# Side-chain replacements in an antibody against an acyl carrier protein

An exposed leucine stands on a helix of an acyl carrier protein from Actinomycetes, with other hydrophobic residues beside it and acidic ones further along the helix and in a nearby loop. This surface is the target of an antibody Fv, made of the variable domains of a heavy chain (HC) and a light chain (LC). The structures described here are models, so every effect on binding is a prediction rather than a measurement.

Target sequence: MTVRDELAALVSAASDGEVSRAEVLAADSLPDIGVTSLTILRLVDAVEDRYGLALDLDADATFLHTLDGLVEHVTARADQR

Starting design: VH: QVQLVQSGAEVKKPGSSVKVSCKASGGIFGIAFISWVRQAPGQGLEWMGWILPALGTTNYAQKFQGRVIITADESSNTAYMELNSLKSEDTAVYYCAKLTGSVRLGGLRIRLGPFDIWGQGTMVTVSS VL: DIVLTQTPLSLPVSLGDQASISCRSSQSVLYSDGINALHWYLQKPGQSPKLLIYKASNRASGVPDRFSGSGSGTDFTLKISRVEAEDLGVYFCSQSFRPSSITFGAGTKLELK

A model of the two together, with the target as the first chain:
Amino acid sequence: MTVRDELAALVSAASDGEVSRAEVLAADSLPDIGVTSLTILRLVDAVEDRYGLALDLDADATFLHTLDGLVEHVTARADQR
Amino acid sequence: QVQLVQSGAEVKKPGSSVKVSCKASGGIFGIAFISWVRQAPGQGLEWMGWILPALGTTNYAQKFQGRVIITADESSNTAYMELNSLKSEDTAVYYCAKLTGSVRLGGLRIRLGPFDIWGQGTMVTVSS
Amino acid sequence: DIVLTQTPLSLPVSLGDQASISCRSSQSVLYSDGINALHWYLQKPGQSPKLLIYKASNRASGVPDRFSGSGSGTDFTLKISRVEAEDLGVYFCSQSFRPSSITFGAGTKLELK
């Protein structure tokens, strides 16, 4: 199971299943498939818990707009553990 | 980059209300802490309150509790500050500013950082 | 509320001088993990405030290295190693220690002699 598959599952779970894992994997943009700002806050908690990270939600947090951004951000920090 | 653009100057009579808007562009509006800070002519800065739009959670400075209402509309990326029962001492420039911070929903813990982006300011003049 | 006392309130300088501004907090703003919730802003005439230093000692993006912040807990200092004309204005310290109360110092006006 890849980091991408794990993160897609976390996005879907943060949405309470309103957005499916398959929809996340296929999407270019998380807002475009209905990922809300509340879902994003829940996702941050889940990612921090799952990977033992501290994420900073400063100014633009653009890595949260796409699954690829999430994967890149998490993978870069996992290499430091 | 995130930019904050505020509504234009207002002249109000004592006892009336004012509602100032703050439109954000860039970033993710819902997860930004949007705050309001005012400055009377020749005076210092005074924090009024903030909102976290995704949760609708607000905090108001004790001085303004009961007179200020801060709201946000995620569909337009706009925050609002309404100040009621205006007095002449409410004459000031009103800034919106993005307050950095982190939030953990488990236990709802919030830690705030600095104001990193400021709007251009809105002059509100209260005179009879 | 946590009261921030800035000294001096007015700081006349010549260009090229070193300047030092103090901010004293009525309560510690140091978190248990060693982070100070104390920040510095510059407001130039007719402008919005701009972030200069955050968390006591970190320069914001684009801030020249002649600006430095130091201190911890209750006593903080902003230093400018060589004052330039663009540094003139009012300097504010601010604390964000509790999410329910953000406060500012009264400001220090850096002005030419």

Residues are numbered sequentially along each chain, and those without an HC or LC label belong to the target. Initially, HC Ile31, HC Ala54, HC Leu55 and HC Leu105 surround the exposed leucine, Leu41. HC Ile28 rests against Ile40, Leu64 and His65, while the third HC loop, CDR-H3, reaches the acidic residues. Each round modifies the best design so far and is judged against it.

## Round 1: leucine in place of HC Gly30

HC Gly30, in CDR-H1, only grazes the target's Ser37. With leucine here, predicted binding is weaker. The complex cannot be modeled reliably, so the new contacts are unknown, but the loop may have little room for a side chain.

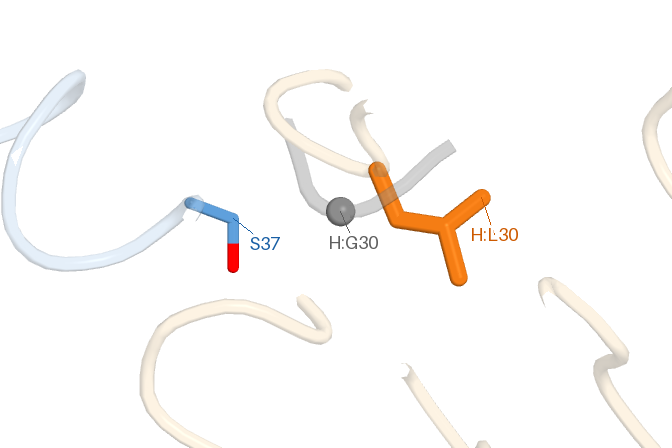
Leucine in place of HC Gly30 near Ser37, with the old side chain gray, the new one orange and target residues blue. In every panel, a dashed line is a polar contact in that particular model; the text goes by what most predictions agree on, which may be fewer bonds.

## Round 2: leucine in place of HC Arg104

HC Arg104, in CDR-H3, forms salt bridges with Asp45, Glu48 and Asp49 on the target helix. Leucine in its place is predicted to diminish binding. No dependable binding geometry emerges. The likely cost is the positive charge, since a hydrocarbon side chain cannot pair with carboxylates.

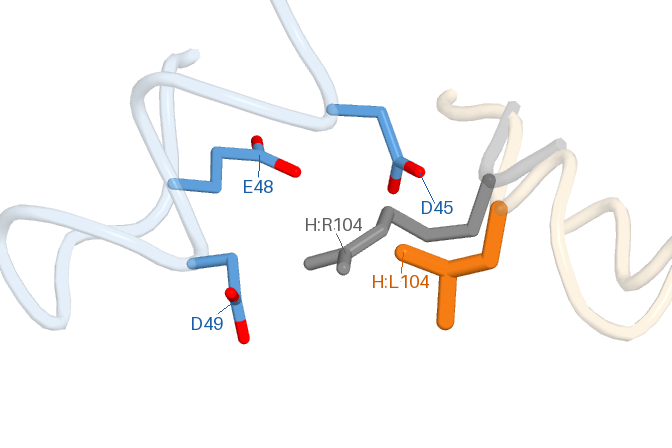
Leucine in place of HC Arg104, shown with Asp45, Glu48 and Asp49.

## Round 3: isoleucine in place of HC Gly30, proline in place of HC Gly106

HC Gly30 lies at the edge of Ser37, and HC Gly106 in CDR-H3 brushes Asp45. The variant with isoleucine and proline, respectively, is a much poorer predicted binder. Its position on the target is uncertain. Both replacements restrict a flexible backbone, and either could be responsible.

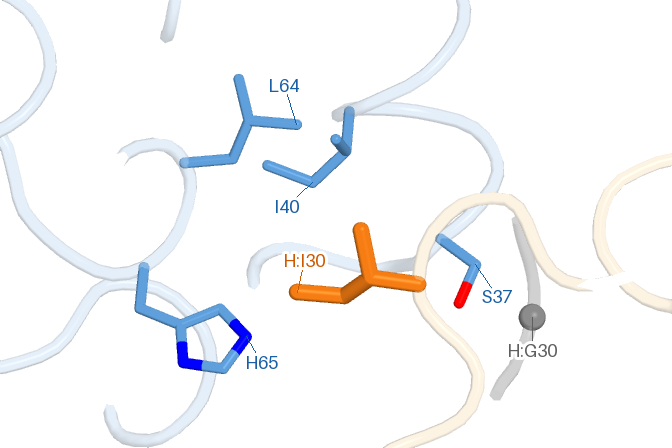
Isoleucine in place of HC Gly30, shown with Ser37, Ile40, Leu64 and His65.

## Round 4: tyrosine in place of HC Asp116

HC Asp116, near the end of CDR-H3, makes only marginal contact with Ala59 in the target's loop. Tyrosine here is predicted to boost binding, and the replacement is carried forward. It lies against Asp58 and Ala59 and hydrogen-bonds to the Ala59 backbone. The gain plausibly combines this longer reach with the removal of a negative charge near an acidic loop.

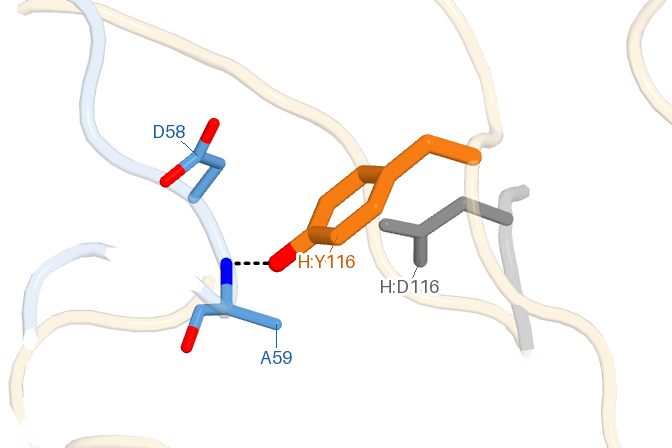
Tyrosine in place of HC Asp116, shown with Asp58 and Ala59.

## Round 5: glutamine in place of HC Gly30

Polar glutamine now takes the place of the glycine that skims Ser37. Predicted binding is much weaker, and the model settles on no trustworthy arrangement. Since polar and hydrophobic residues both fare badly, the position probably needs glycine's small size or backbone freedom.

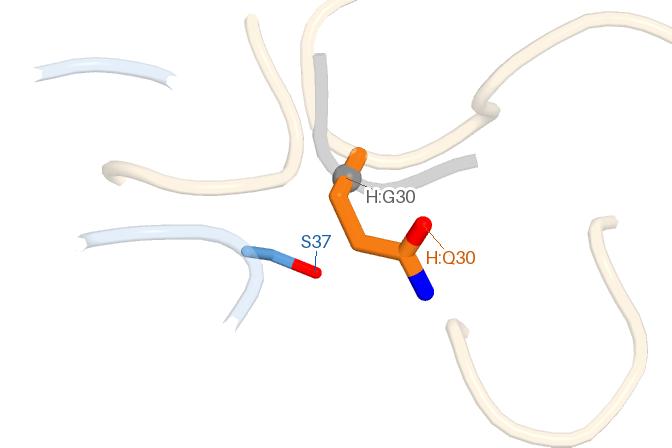
Glutamine in place of HC Gly30, shown with Ser37.

## Round 6: glutamate in place of HC Gly101

HC Gly101, in CDR-H3, shares a backbone-to-backbone hydrogen bond with the target's Leu57. Glutamate here is predicted to diminish binding sharply. The structure is too uncertain to interpret, although a long side chain could crowd so close an approach, and negative charge may add to the cost.

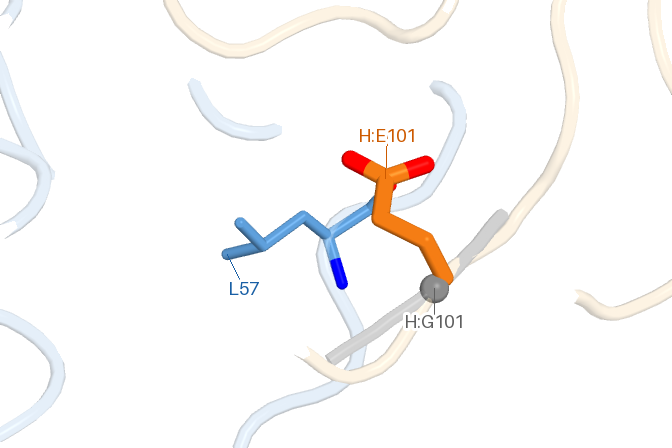
Glutamate in place of HC Gly101, shown with Leu57.

## Round 7: lysine in place of HC Gly101

Lysine brings a positive charge to the same position, where glycine bonds to the Leu57 backbone. The variant is a far poorer predicted binder. The lysine leans on Leu57, but the hydrogen bond disappears. HC Leu105 also loses its packing against Asp45, while HC Ile28 gains contact with Ala61. With both charges unfavorable, size or backbone shape is the likelier problem.

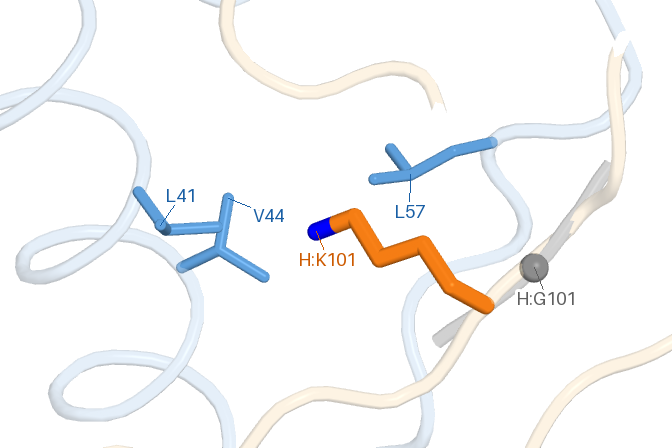
Lysine in place of HC Gly101, shown with Leu41, Val44 and Leu57.

## Round 8: valine in place of HC Ala54, tryptophan in place of HC Val103

HC Ala54, in CDR-H2, sits against Ser37 and Leu41, while HC Val103 in CDR-H3 just reaches Asp45 and Glu48. With valine and tryptophan, respectively, predicted binding is weaker.

The valine trades Leu41 for Leu38, and the tryptophan covers Leu41, Val44 and Leu57. HC Val2, HC Lys98 and HC Tyr116 gain contacts with Asp60. However, HC Ile31 leaves Leu41, HC Leu105 leaves Arg42, and HC Gly101 loses its hydrogen bond. The added bulk seems to displace existing contacts, though the two replacements cannot be judged separately.

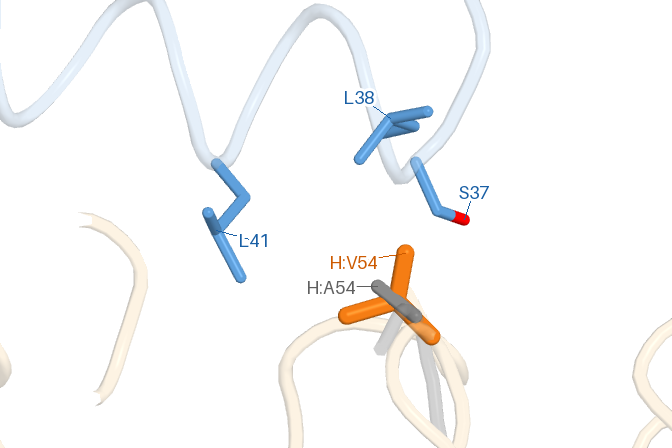
Valine in place of HC Ala54, shown with Ser37, Leu38 and Leu41.

## Round 9: valine in place of HC Ala54, methionine in place of HC Gly101

Valine again replaces the alanine against Ser37 and Leu41, now with methionine replacing the glycine bonded to Leu57. The pair is predicted to diminish binding greatly. No credible complex results. Enlarging HC Gly101 fits the earlier losses, but the valine may also contribute.

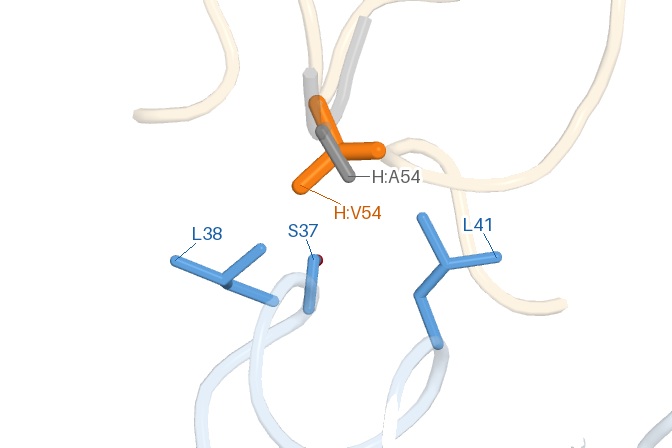
Valine in place of HC Ala54 in the double variant, shown with Ser37, Leu38 and Leu41.

## Round 10: threonine in place of HC Gly27, methionine in place of HC Gly101

HC Gly27, in CDR-H1, lightly touches Ala59 and His65, and HC Gly101 bonds to the Leu57 backbone. With threonine and methionine at these positions, predicted binding is far weaker. The docking is again unreliable. Methionine is common to this round and the previous one, which makes it a suspect without isolating its effect.

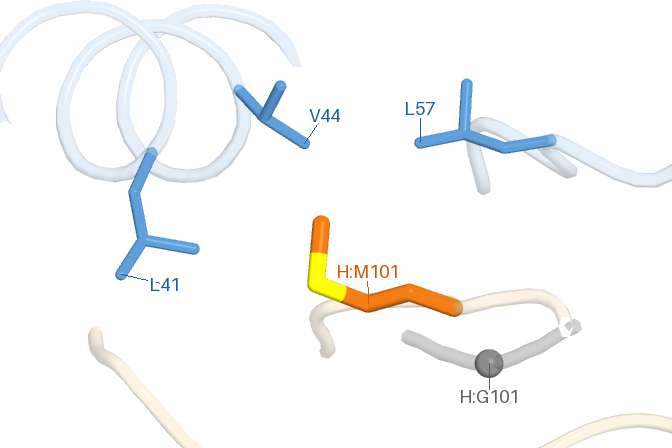
Methionine in place of HC Gly101, shown with Leu41, Val44 and Leu57.

## Round 11: tyrosine in place of HC Gly27, tryptophan in place of HC Leu55

HC Gly27 borders Ala59 and His65, and HC Leu55 in CDR-H2 rests on Leu41. The variant with tyrosine and tryptophan, respectively, is a poorer predicted binder.

The tyrosine merely grazes Ala59, and the tryptophan meets Leu38 instead of Leu41. New hydrogen bonds join HC Lys98 to the Asp58 backbone and the HC Gly106 backbone to Asp45. These apparently fail to offset the lost contacts of HC Ile28 with Ile40, HC Gly101 with Leu57, and HC Arg104 with the Glu48 carboxylate. Either ring could cause the shift.

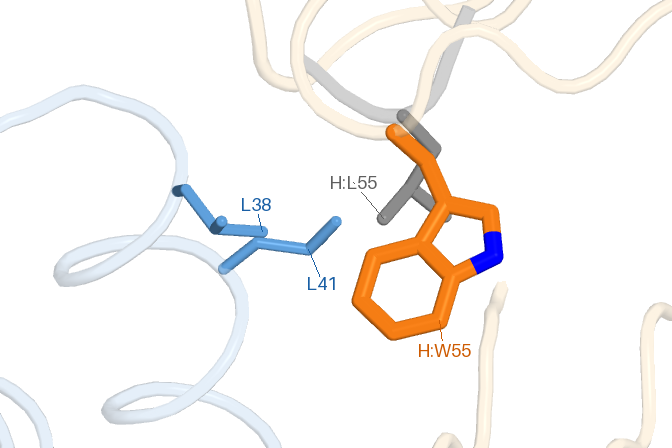
Tryptophan in place of HC Leu55, shown with Leu38 and Leu41.

## Round 12: tyrosine in place of HC Ala54

Tyrosine alone replaces the alanine whose methyl group meets Ser37 and Leu41. Predicted binding is much weaker, with no well-defined placement of the antibody. A space that suits a methyl group probably cannot hold an aromatic ring.

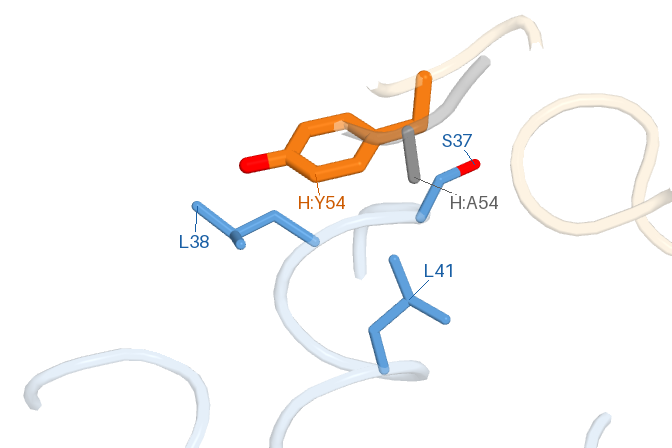
Tyrosine in place of HC Ala54, shown with Ser37, Leu38 and Leu41.

## Round 13: alanine in place of HC Gly101

Alanine adds just a methyl group to the glycine bonded to Leu57. It is predicted to diminish binding, though less severely than glutamate or lysine. The backbone hydrogen bond survives, so the contacts do not explain the loss. The loop may prefer a conformation that comes most easily to glycine.

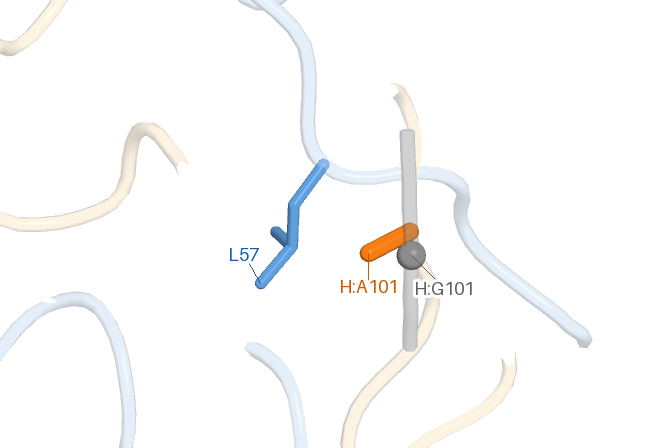
Alanine in place of HC Gly101, shown with Leu57.

## Round 14: proline in place of HC Arg104

In the best design so far, HC Arg104 lies along Glu48 and forms salt bridges with it and Asp49. Proline here makes a far poorer predicted binder, whose contacts cannot be established. Like leucine, it removes the charge, and its rigid ring may also distort the loop.

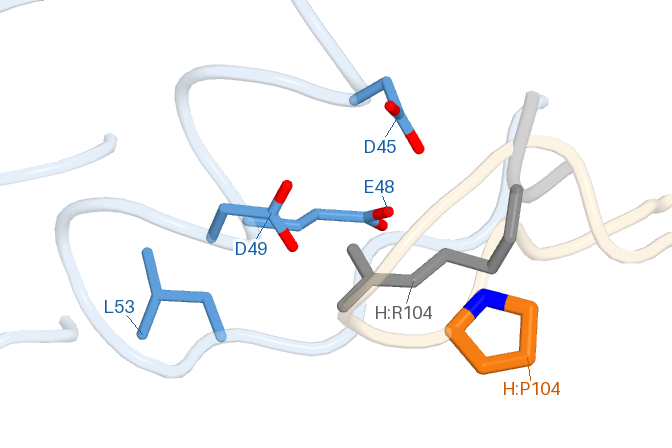
Proline in place of HC Arg104, laid onto the earlier design's pose and shown with Asp45, Glu48, Asp49 and Leu53.

## Round 15: arginine in place of HC Ser102

HC Ser102, in CDR-H3, has only faint contact with the target's Leu55 and Asp56. Arginine in its place is predicted to boost binding greatly, and joins HC Tyr116 in the best design so far.

The arginine lies against Val44 and forms salt bridges with Asp45 and Glu48. It probably suits this spot because its hydrocarbon stem covers a hydrophobic residue while its charged tip reaches the acids. HC Val103 now meets Leu41, and HC Arg104 gains packing and a hydrogen bond to the backbone at Asp45. HC Leu105 loses its packing against Asp45, and HC Gly101 its hydrogen bond to Leu57, which therefore appears dispensable.

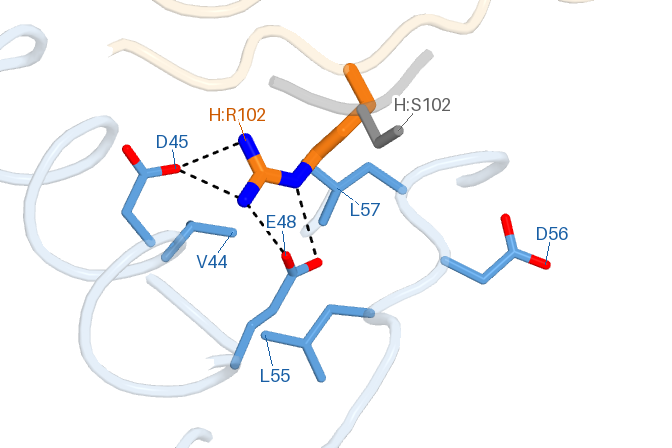
Arginine in place of HC Ser102, shown with Val44, Asp45, Glu48 and Leu55 to Leu57.

## Round 16: valine in place of LC Leu30

LC Leu30, in CDR-L1, has no consistent contact with the target. With valine, predicted binding is essentially unchanged, and leucine is retained. The valine also stays clear of the target, which likely explains the indifference.

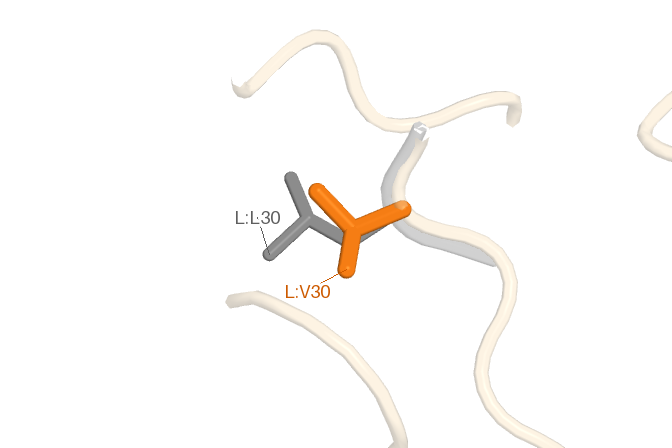
Valine in place of LC Leu30, with no target residue close enough to be drawn.

## Round 17: tryptophan in place of HC Tyr116

At this stage HC Tyr116 rests on Ala59. The tryptophan variant is about as good a predicted binder, and tyrosine stays. The larger ring makes the same contact, suggesting that either aromatic residue can cover this part of the loop.

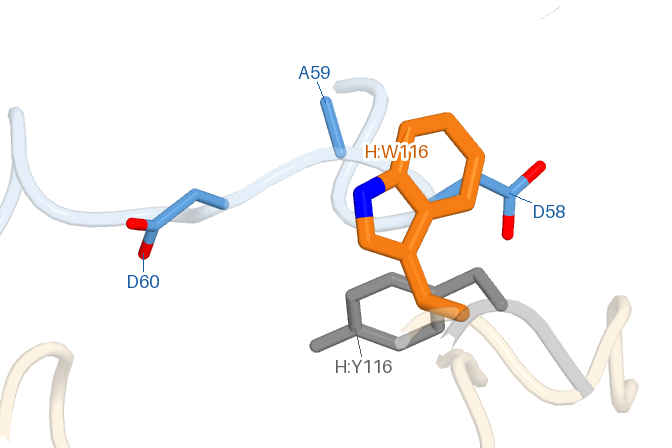
Tryptophan in place of HC Tyr116, shown with Asp58, Ala59 and Asp60.

## Round 18: glutamine in place of HC Pro114, valine in place of LC Ala56

Neither HC Pro114 in CDR-H3 nor LC Ala56 in CDR-L2 touches the target consistently. With glutamine and valine, respectively, predicted binding is stronger, and both are kept.

The glutamine hydrogen-bonds to the Asp58 backbone, while the valine remains out of contact. HC Tyr116 gains packing against Asp60 and LC Tyr54 against Asp58, although HC Arg104 loses its hydrogen bond to the Asp45 backbone. Closer engagement of the acidic loop may explain the gain, but neither replacement is tested alone.

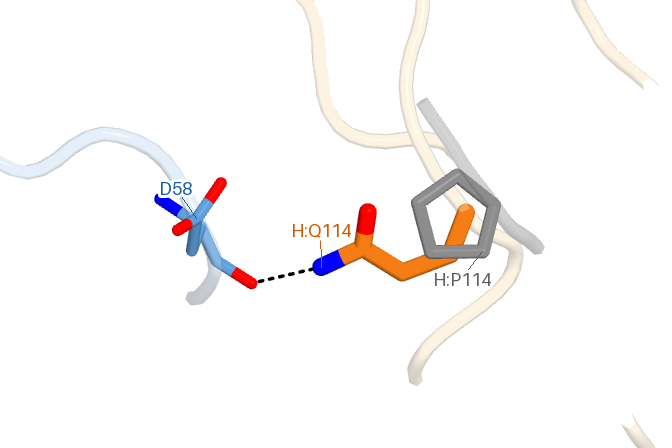
Glutamine in place of HC Pro114, shown with Asp58.

## The resulting design

The best design overall carries HC Arg102, HC Gln114, HC Tyr116 and LC Val56. It is a far better predicted binder than the starting antibody, and its interface is modeled with confidence.

Final design: VH: QVQLVQSGAEVKKPGSSVKVSCKASGGIFGIAFISWVRQAPGQGLEWMGWILPALGTTNYAQKFQGRVIITADESSNTAYMELNSLKSEDTAVYYCAKLTGRVRLGGLRIRLGQFYIWGQGTMVTVSS VL: DIVLTQTPLSLPVSLGDQASISCRSSQSVLYSDGINALHWYLQKPGQSPKLLIYKVSNRASGVPDRFSGSGSGTDFTLKISRVEAEDLGVYFCSQSFRPSSITFGAGTKLELK

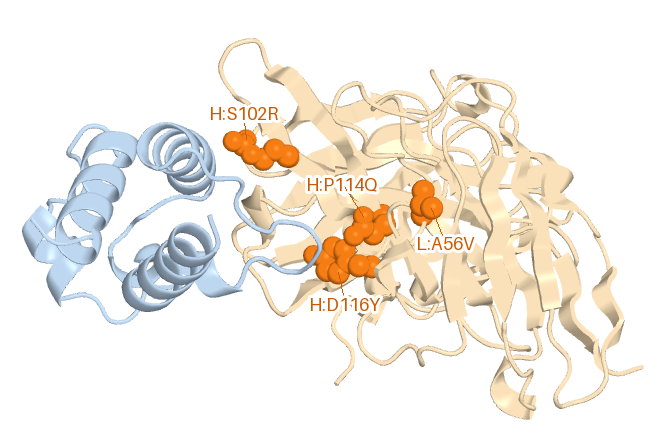
The whole final complex, with the target pale blue, the binder pale orange and side chains that differ from the start as orange spheres.

## What this target wants from a binder

Around Ile40 and Leu41, the predictions favor aliphatic side chains of small to moderate size, supplied by HC Ile28, HC Ile31, HC Ala54, HC Leu55, HC Val103 and HC Leu105. HC Glu74 adds a hydrogen bond to Ser37 at the edge of this patch. Opposite Asp45, Glu48 and Asp49, they favor long, positively charged residues, namely HC Arg102 and HC Arg104, with the former also covering Val44 and Leu57.

At the loop from Asp58 to Asp60, they favor an aromatic residue at HC position 116 over aspartate. In the final model, HC Gln114 bonds to this loop's backbone, HC Thr100 and LC Tyr54 flank Asp58, and HC Lys98 and LC Lys55 pair with Asp60 and Asp58, respectively.

The predictions argue against removing the charge of HC Arg104, enlarging HC Ala54, or giving a side chain to HC Gly30 or HC Gly101. Variants with larger residues at HC positions 27, 55, 103 and 106 are also poorer predicted binders, although these replacements are seen only in combination. Overall, the models favor keeping the compact fit around Leu41 while extending basic and hydrogen-bonding side chains toward the acidic surface beside it.